Researcher: The binder covers a mostly helical surface on the ribosomal protein L7/L12 C-terminal domain-containing protein from Hymenobacter, where leucines and a tryptophan lie among basic and polar side chains.

The target sequence is: MEPTLKITFSGWKVGMRSLRFAQLLRHQAGLGLKEAWDIKTRVLDHVPVVLELPAPTAADLFAQATALGVICTLEANT

The starting binder is: SLEKFLKELKEEASEEDIKFVYKVLRYFIEKGIKPMPDEKEMDKKISKEVKKIAKKNGVTSELLEDLASQAVFVMLTQ

The predicted pose of the binder on its target:
């Protein structure tokens, strides 16, 4: 059993790199072009999005998304 | 929409990267590549064609290939 975490993307800070965020979702979360674009758009509109990912992936995604200016949090999934 | 994508692109990308994205968009238009109902198959088709164009143009940046792929997806689904 591989532990997972919930990552929530809830908004953005001024200067957020929105296109790079969509690319990050594709490559780090393994999302397709549609889902990555849809999530980026929702986050730009301040609509929270939750993903459940393996813990190492979620931690890495959290760090990188935060660096891009995305407001996000990690939570235990159990 | 493609208009929103291109606005974001101009704000985030270099002139050289923007030129490559436009070249890829023109290629898809000229070849008449149509949207596919299956989003996973469309994602695969776009990624494959973009990689071919990138090779022909000496582009090795995965980031730039992703930008171009995203642009094509937005264009085909708008």
């Amino acid at each position: 059993m591989e532990p997972t975490l919930k990552i929530t993307f809830s908004g953005w800070k001024v200067g957020m790199r929105s296109l790079r965020f969509a690319q990050l979702l594709r490559h780090q979360a393994g999302l397709g072009l549609k889902e990555a674009w849809d999530i980026k758009t929702r986050v730009l509109d301040h609509v929270p999005v939750v993903l459940e990912l393996p813990a190492p992936t979620a931690a890495d995604l959290f760090a990188q998304a935060t660096a891009l200016g995305v407001i996000c949090t990690l939570e235990a999934n159990t | 929409s493609l208009e929103k994508f291109l606005k974001e692109l101009k704000e985030e990308a270099s002139e050289e990267d923007i030129k490559f994205v436009y070249k890829v968009l023109r290629y898809f238009i000229e070849k008449g590549i149509k949207p596919m109902p299956d989003e996973k198959e469309m994602d695969k088709k776009i990624s494959k064609e973009v990689k071919k164009i990138a090779k022909k143009n000496g582009v090795t940046s995965e980031l730039l290939e992703d930008l171009a792929s995203q642009a094509v997806f937005v264009m085909l689904t708008q």

How do they meet?

Modeller: Binder helix 1 lies against target S18 and L19, helix 3 meets L33 and K34, and helix 4 reaches from Q23, R26 and H27 across to W37. These structures and all the binding outcomes are predictions, with no affinity measurement behind them.

Researcher: What does S69M do in helix 4?

Modeller: Predicted binding is stronger, and this variant becomes the template, the design on which further replacements are made. Both side chains rest against target L33, but methionine probably offers it more nonpolar surface. The gain comes despite binder E62 losing its hydrogen bond to target H27.

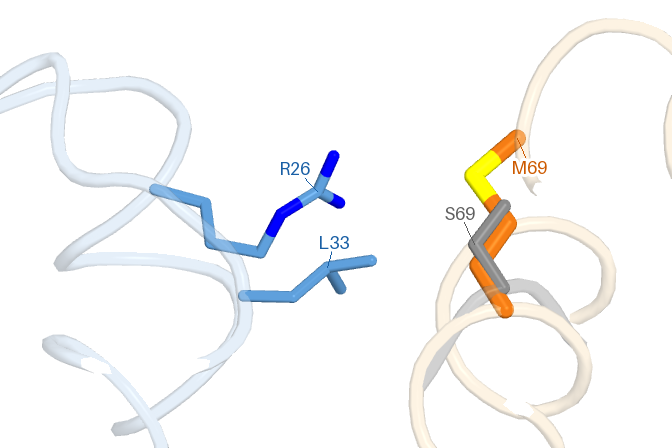
S69M beside target R26 and L33, with the old side chain gray, the new one orange and target residues blue. Each close-up shows one of several predicted models, with close polar atoms joined by dashes; the text goes by what most predictions agree on, which may be fewer bonds.

Researcher: And D43F, in helix 3?

Modeller: It ranks lower than the template. Aspartate touches target L33 and hydrogen-bonds to its backbone. A phenylalanine side chain cannot make that bond, which may explain the loss, though its placement is uncertain.

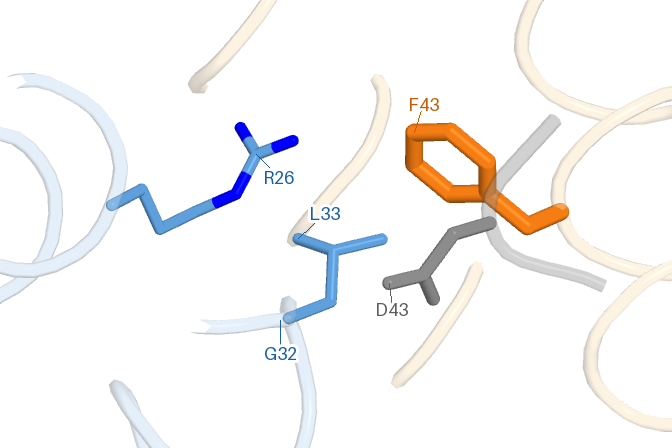
D43F with target R26, G32 and L33.

Researcher: How does E39P fare in the same helix?

Modeller: It is expected to reduce affinity. Glutamate lies against target K34, a suitable neighbour for an acid, whereas proline makes no lasting contact with the target. Proline may also disturb the helix.

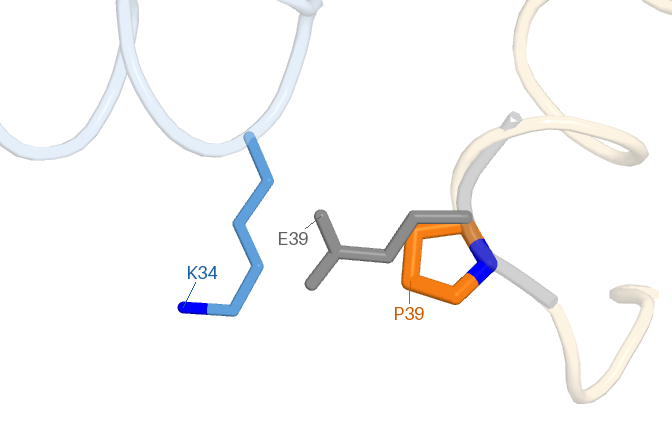
E39P with target K34.

Researcher: What about E12Y in helix 1?

Modeller: Predicted binding is far weaker. Glutamate sits against target R17 and L19 and hydrogen-bonds to S18 and the backbone of S18 and L19. Tyrosine has no reliable modelled position; its ring probably cannot stand in for a carboxylate that accepts backbone hydrogen bonds.

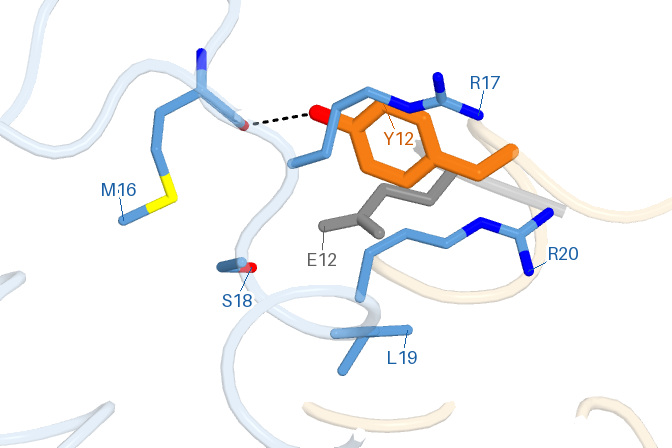
E12Y with target M16 through R20.

Researcher: And E12I?

Modeller: This ranks worse, so E12 stays. Isoleucine's placement is also unresolved, and its hydrocarbon side chain has no way to reproduce the bonds to target S18 and L19.

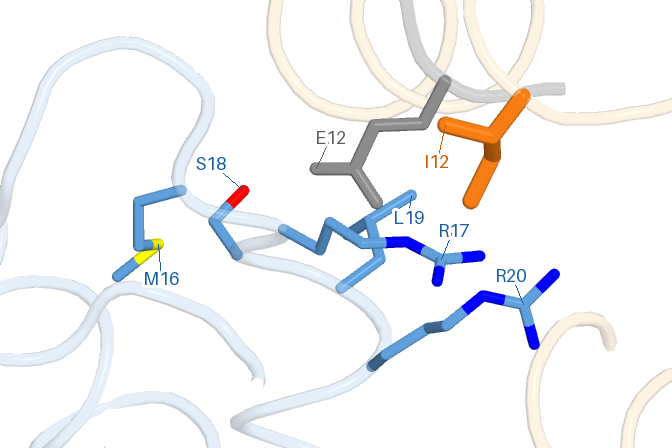
E12I with target M16 through R20.

Researcher: What happens with M69Q?

Modeller: The ranking is essentially unchanged, and the template keeps methionine. Glutamine preserves the contact with target L33 and adds a hydrogen bond to R26. That bond may only repay the cost of taking a polar group out of water.

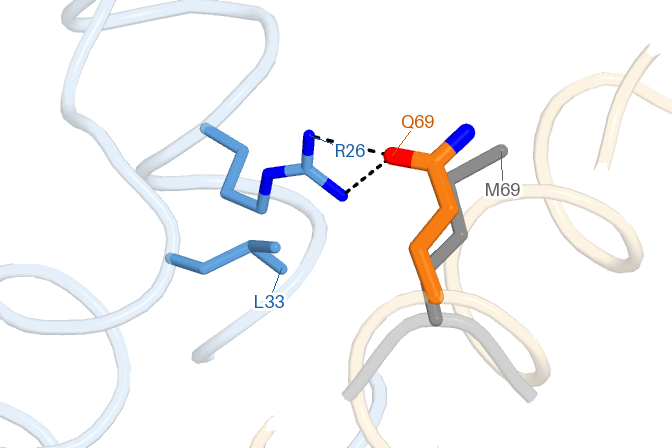
M69Q with target R26 and L33.

Researcher: How do M42Q in helix 3 and Q70M in helix 4 do together?

Modeller: The pair is expected to enhance affinity, and both enter the template. Neither side chain at binder position 42 steadily engages the target. Q70 touches target W37 and bonds to the L33 backbone; methionine gives up that bond but nestles against A22, Q23 and W37. Binder D66 also gains packing against target R26. Better nonpolar packing is a plausible cause, but the two replacements' effects cannot be separated.

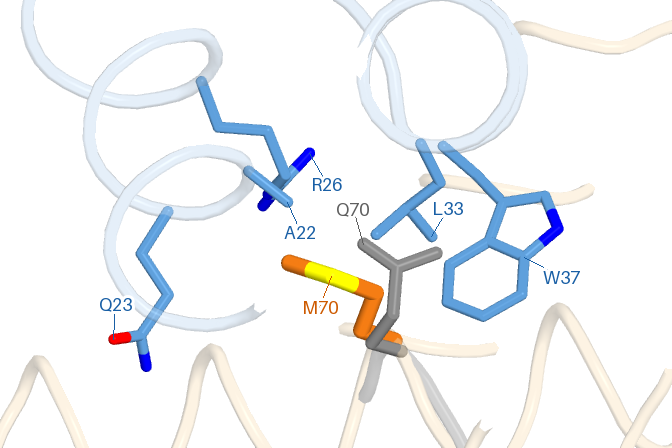
Q70M with target A22, Q23, R26, L33 and W37.

Researcher: What does F73W do in helix 4?

Modeller: It ranks far lower. Phenylalanine spans target L33, K34 and W37, while tryptophan here misses W37. Among other shifts, binder E12 loses a hydrogen bond to the target R20 backbone, and binder L63 loses one to target Q23. The larger ring may fit this site poorly.

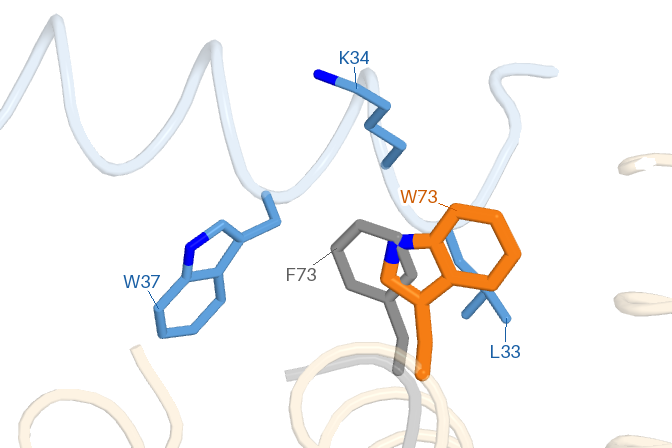
F73W with target L33, K34 and W37.

Researcher: And K56E in helix 3?

Modeller: Predicted binding is about the same, so K56 remains. Neither residue has a persistent target contact, which probably explains why the charge reversal is tolerated, although packing shifts around binder M69 and M70.

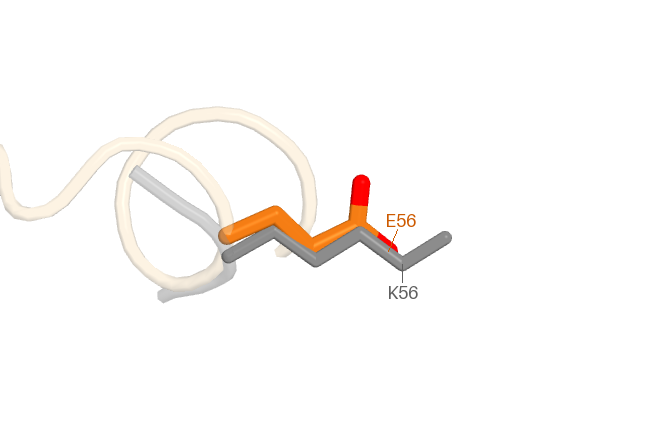
K56E, with no target residue near enough to show.

Researcher: What about V72A in helix 4?

Modeller: It ranks higher and is carried forward. Neither valine nor alanine holds a contact with the target. Elsewhere, binder D66 gains packing against target Q23, and binder M70 trades target A22 and Q23 for L33. Alanine favours helices more than valine does, so the benefit may be indirect.

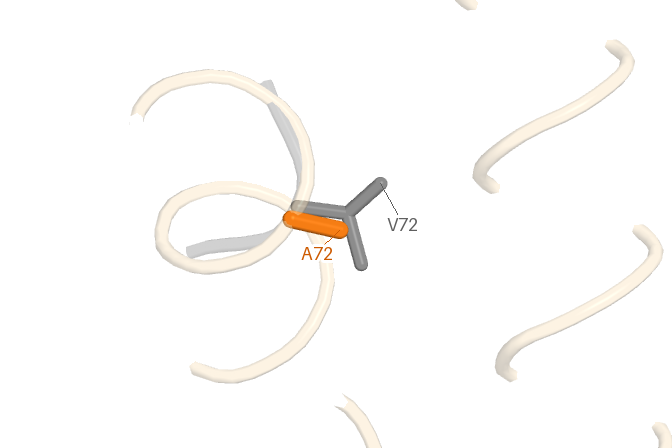
V72A, with no target residue in range.

Researcher: How does S47E in helix 3 fare when combined with F73W?

Modeller: Predicted binding is much weaker. Binder position 47 has no stable target contact before or after. Tryptophan retains target L33, K34 and W37, and binder M70 even gains target A22 and Q23, so the contacts do not explain the drop.

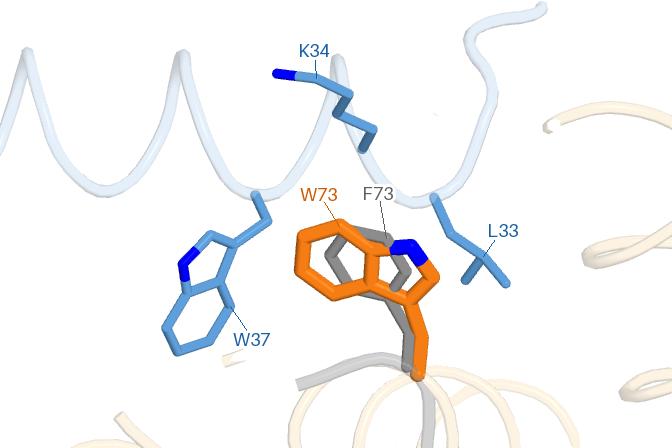
F73W beside target L33, K34 and W37.

Researcher: What about F73A?

Modeller: This is expected to reduce affinity greatly. Alanine keeps target L33 but loses K34 and W37, presumably leaving bare the surface that the ring covers. Binder T77 picks up target K34, while binder F5 and E12 lose contacts with target L19 and S18, respectively.

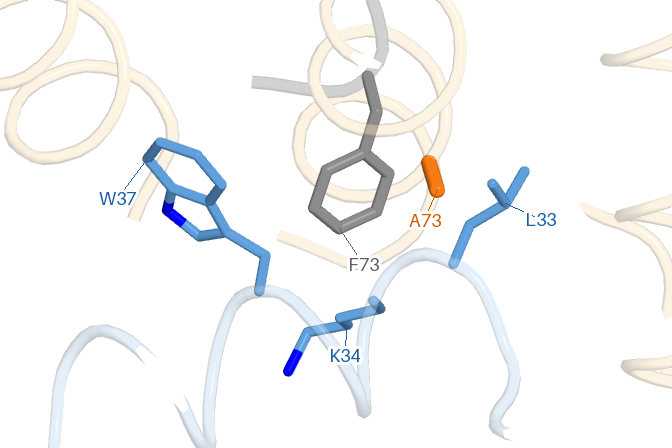
F73A with target L33, K34 and W37.

Researcher: And F73W alone on the current template?

Modeller: It ranks far worse, so the penalty does not require S47E. Tryptophan reaches the same target residues as phenylalanine, but binder M70 loses target W37. The extra bulk may unsettle neighbouring packing.

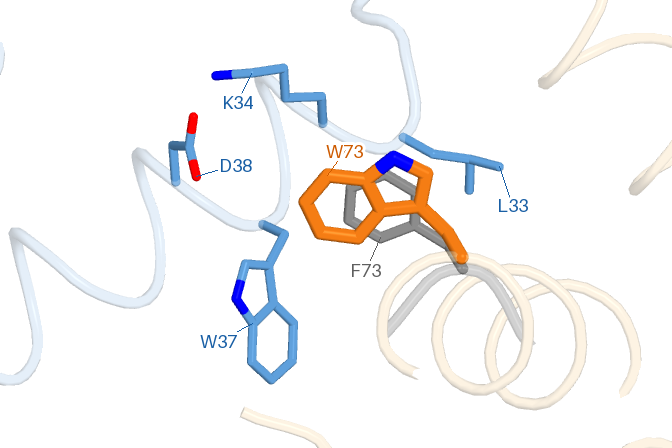
F73W with target L33, K34, W37 and D38.

Researcher: What happens with L64A and F73W together, both in helix 4?

Modeller: Predicted binding is weaker, and the template is unchanged. Binder position 64 makes no sustained target contact with either side chain. Tryptophan still meets target L33, K34 and W37, but binder M70 exchanges target L33 and W37 for A22. Binder D66 gains a hydrogen bond to target Q23. The earlier variants make tryptophan the likelier cause of the loss.

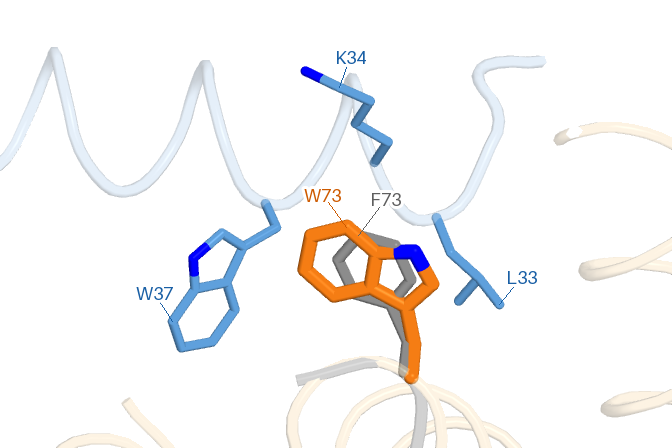
F73W near target L33, K34 and W37.

Researcher: And L64A by itself?

Modeller: It ranks better and joins the template, which points to F73W as the liability in that pair. Alanine also lacks a steady target contact, but the bond from binder D66 to target Q23 appears again, while binder E12 loses packing against target S18. A smaller side chain may let helix 4 settle differently.

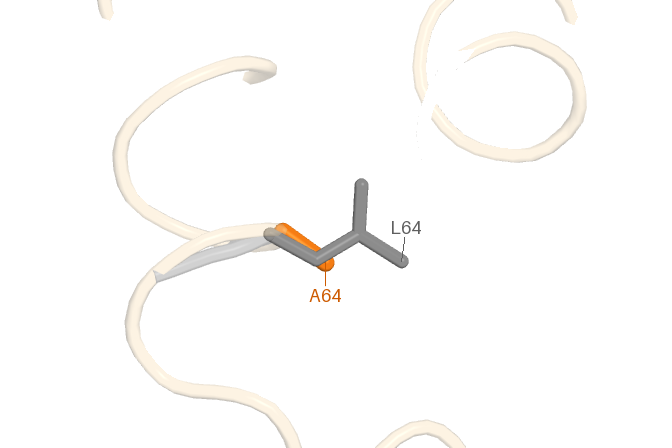
L64A, with no target residue close enough to draw.

Researcher: What does E12D do?

Modeller: It is expected to reduce affinity. Aspartate stays against target R17 and forms a salt bridge with it, but loses the L19 packing and the hydrogen bonds to S18 and the backbone of S18, L19 and R20. With the charge unchanged, shorter reach is the likely problem.

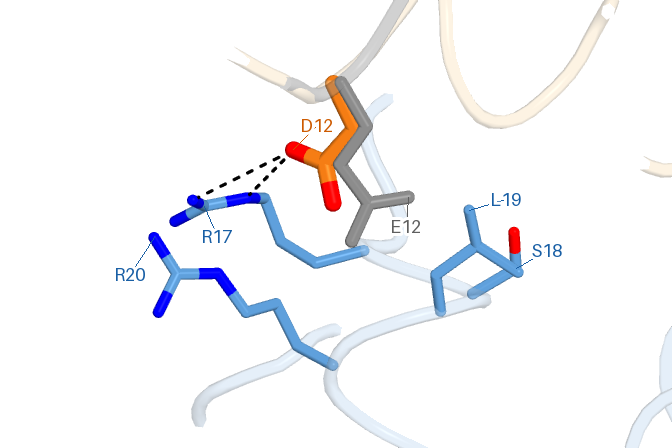
E12D with target R17 through R20.

Researcher: How about E12N?

Modeller: That variant ranks much lower. In place of glutamate's hydrogen bonds, asparagine only grazes target M16, S18 and L19. Binder F5, E39 and M70 also lose target L19, K34 and L33, respectively, though M70 finds other partners. Taken together, the replacements here suggest that both length and charge matter.

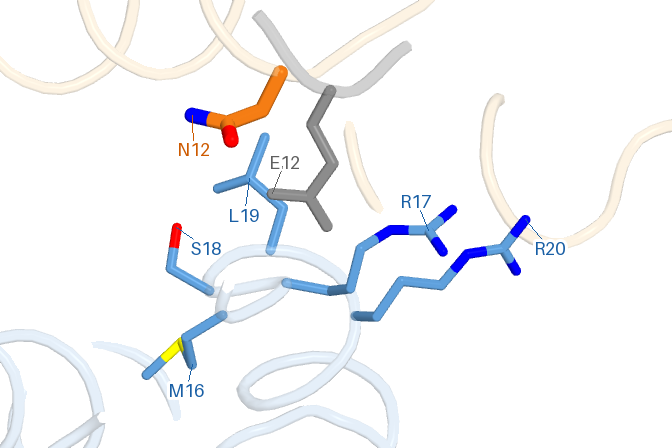
E12N with target M16 through R20.

Researcher: What happens with D66T in helix 4?

Modeller: Predicted binding is far weaker. Aspartate hydrogen-bonds to target Q23 and H27 and forms a salt bridge with R26. Threonine still touches Q23 and bonds to H27, but loses the Q23 bond, the H27 packing and the bridge. Binder D43 and S47 engage target R26 instead, apparently without making up the difference.

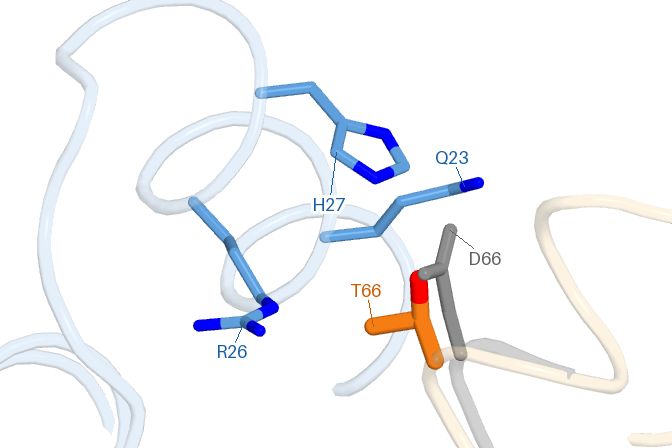
D66T with target Q23, R26 and H27.

Researcher: And M69I?

Modeller: It ranks lower, so methionine stays. In this template M69 only brushes target R26 and L33. Isoleucine packs against L33, but binder I46 and M70 lose that same target residue, and M70 also loses target W37. Since glutamine is tolerated and serine ranks below methionine, a long, flexible side chain seems to suit this position.

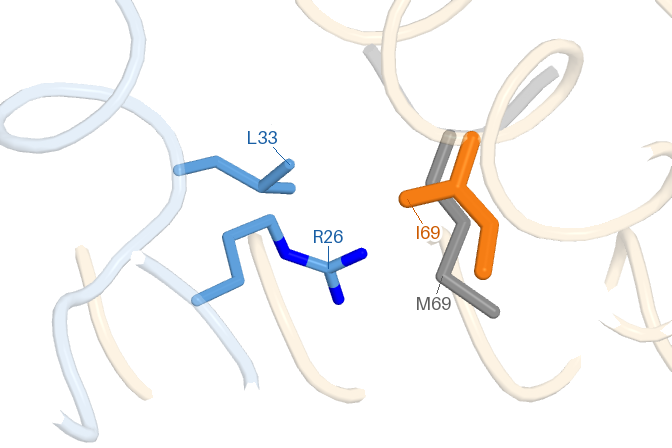
M69I with target R26 and L33.

Researcher: Which design is best overall?

Modeller: The one carrying M42Q, L64A, S69M, Q70M and V72A. It ranks far better than the start, and its interface is predicted with confidence.

Its sequence is: SLEKFLKELKEEASEEDIKFVYKVLRYFIEKGIKPMPDEKEQDKKISKEVKKIAKKNGVTSELAEDLAMMAAFVMLTQ

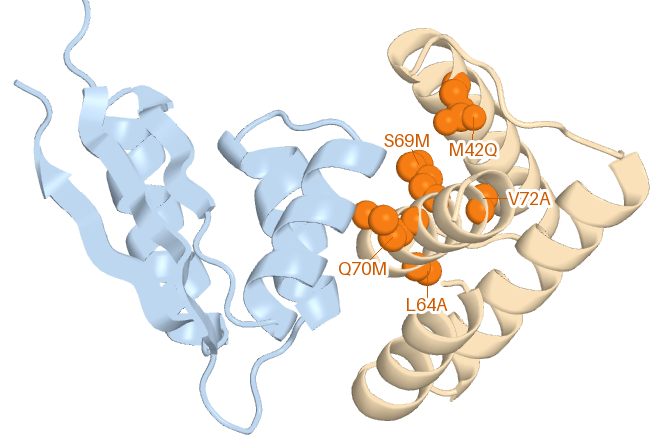
The final complex, with the target pale blue, the binder pale orange and side chains that differ from the start as orange spheres.

Researcher: What does this target want from a binder?

Modeller: The predictions favour glutamate at binder position 12, long enough to bond to the target backbone from S18 to R20, and aspartate at 66, pairing with target R26 and bonding to Q23 and H27. They favour phenylalanine at 73 across target L33, K34 and W37, where both alanine and tryptophan rank far lower. Binder E39 and D43 also appear worth keeping, though each is compared with only one drastic alternative.

Around these, nonpolar binder residues cover the target's hydrophobic patches: F5, L9 and L67 on L19, I46 and M70 on L33, and F5, M70 and V74 on W37. Binder position 69 does best with methionine or glutamine, and alanine at 64 and 72 improves predicted binding without steady target contact. The predictions argue against shortening or neutralising E12, removing the acids at 39, 43 or 66, placing isoleucine at 69, and enlarging or removing the ring at 73.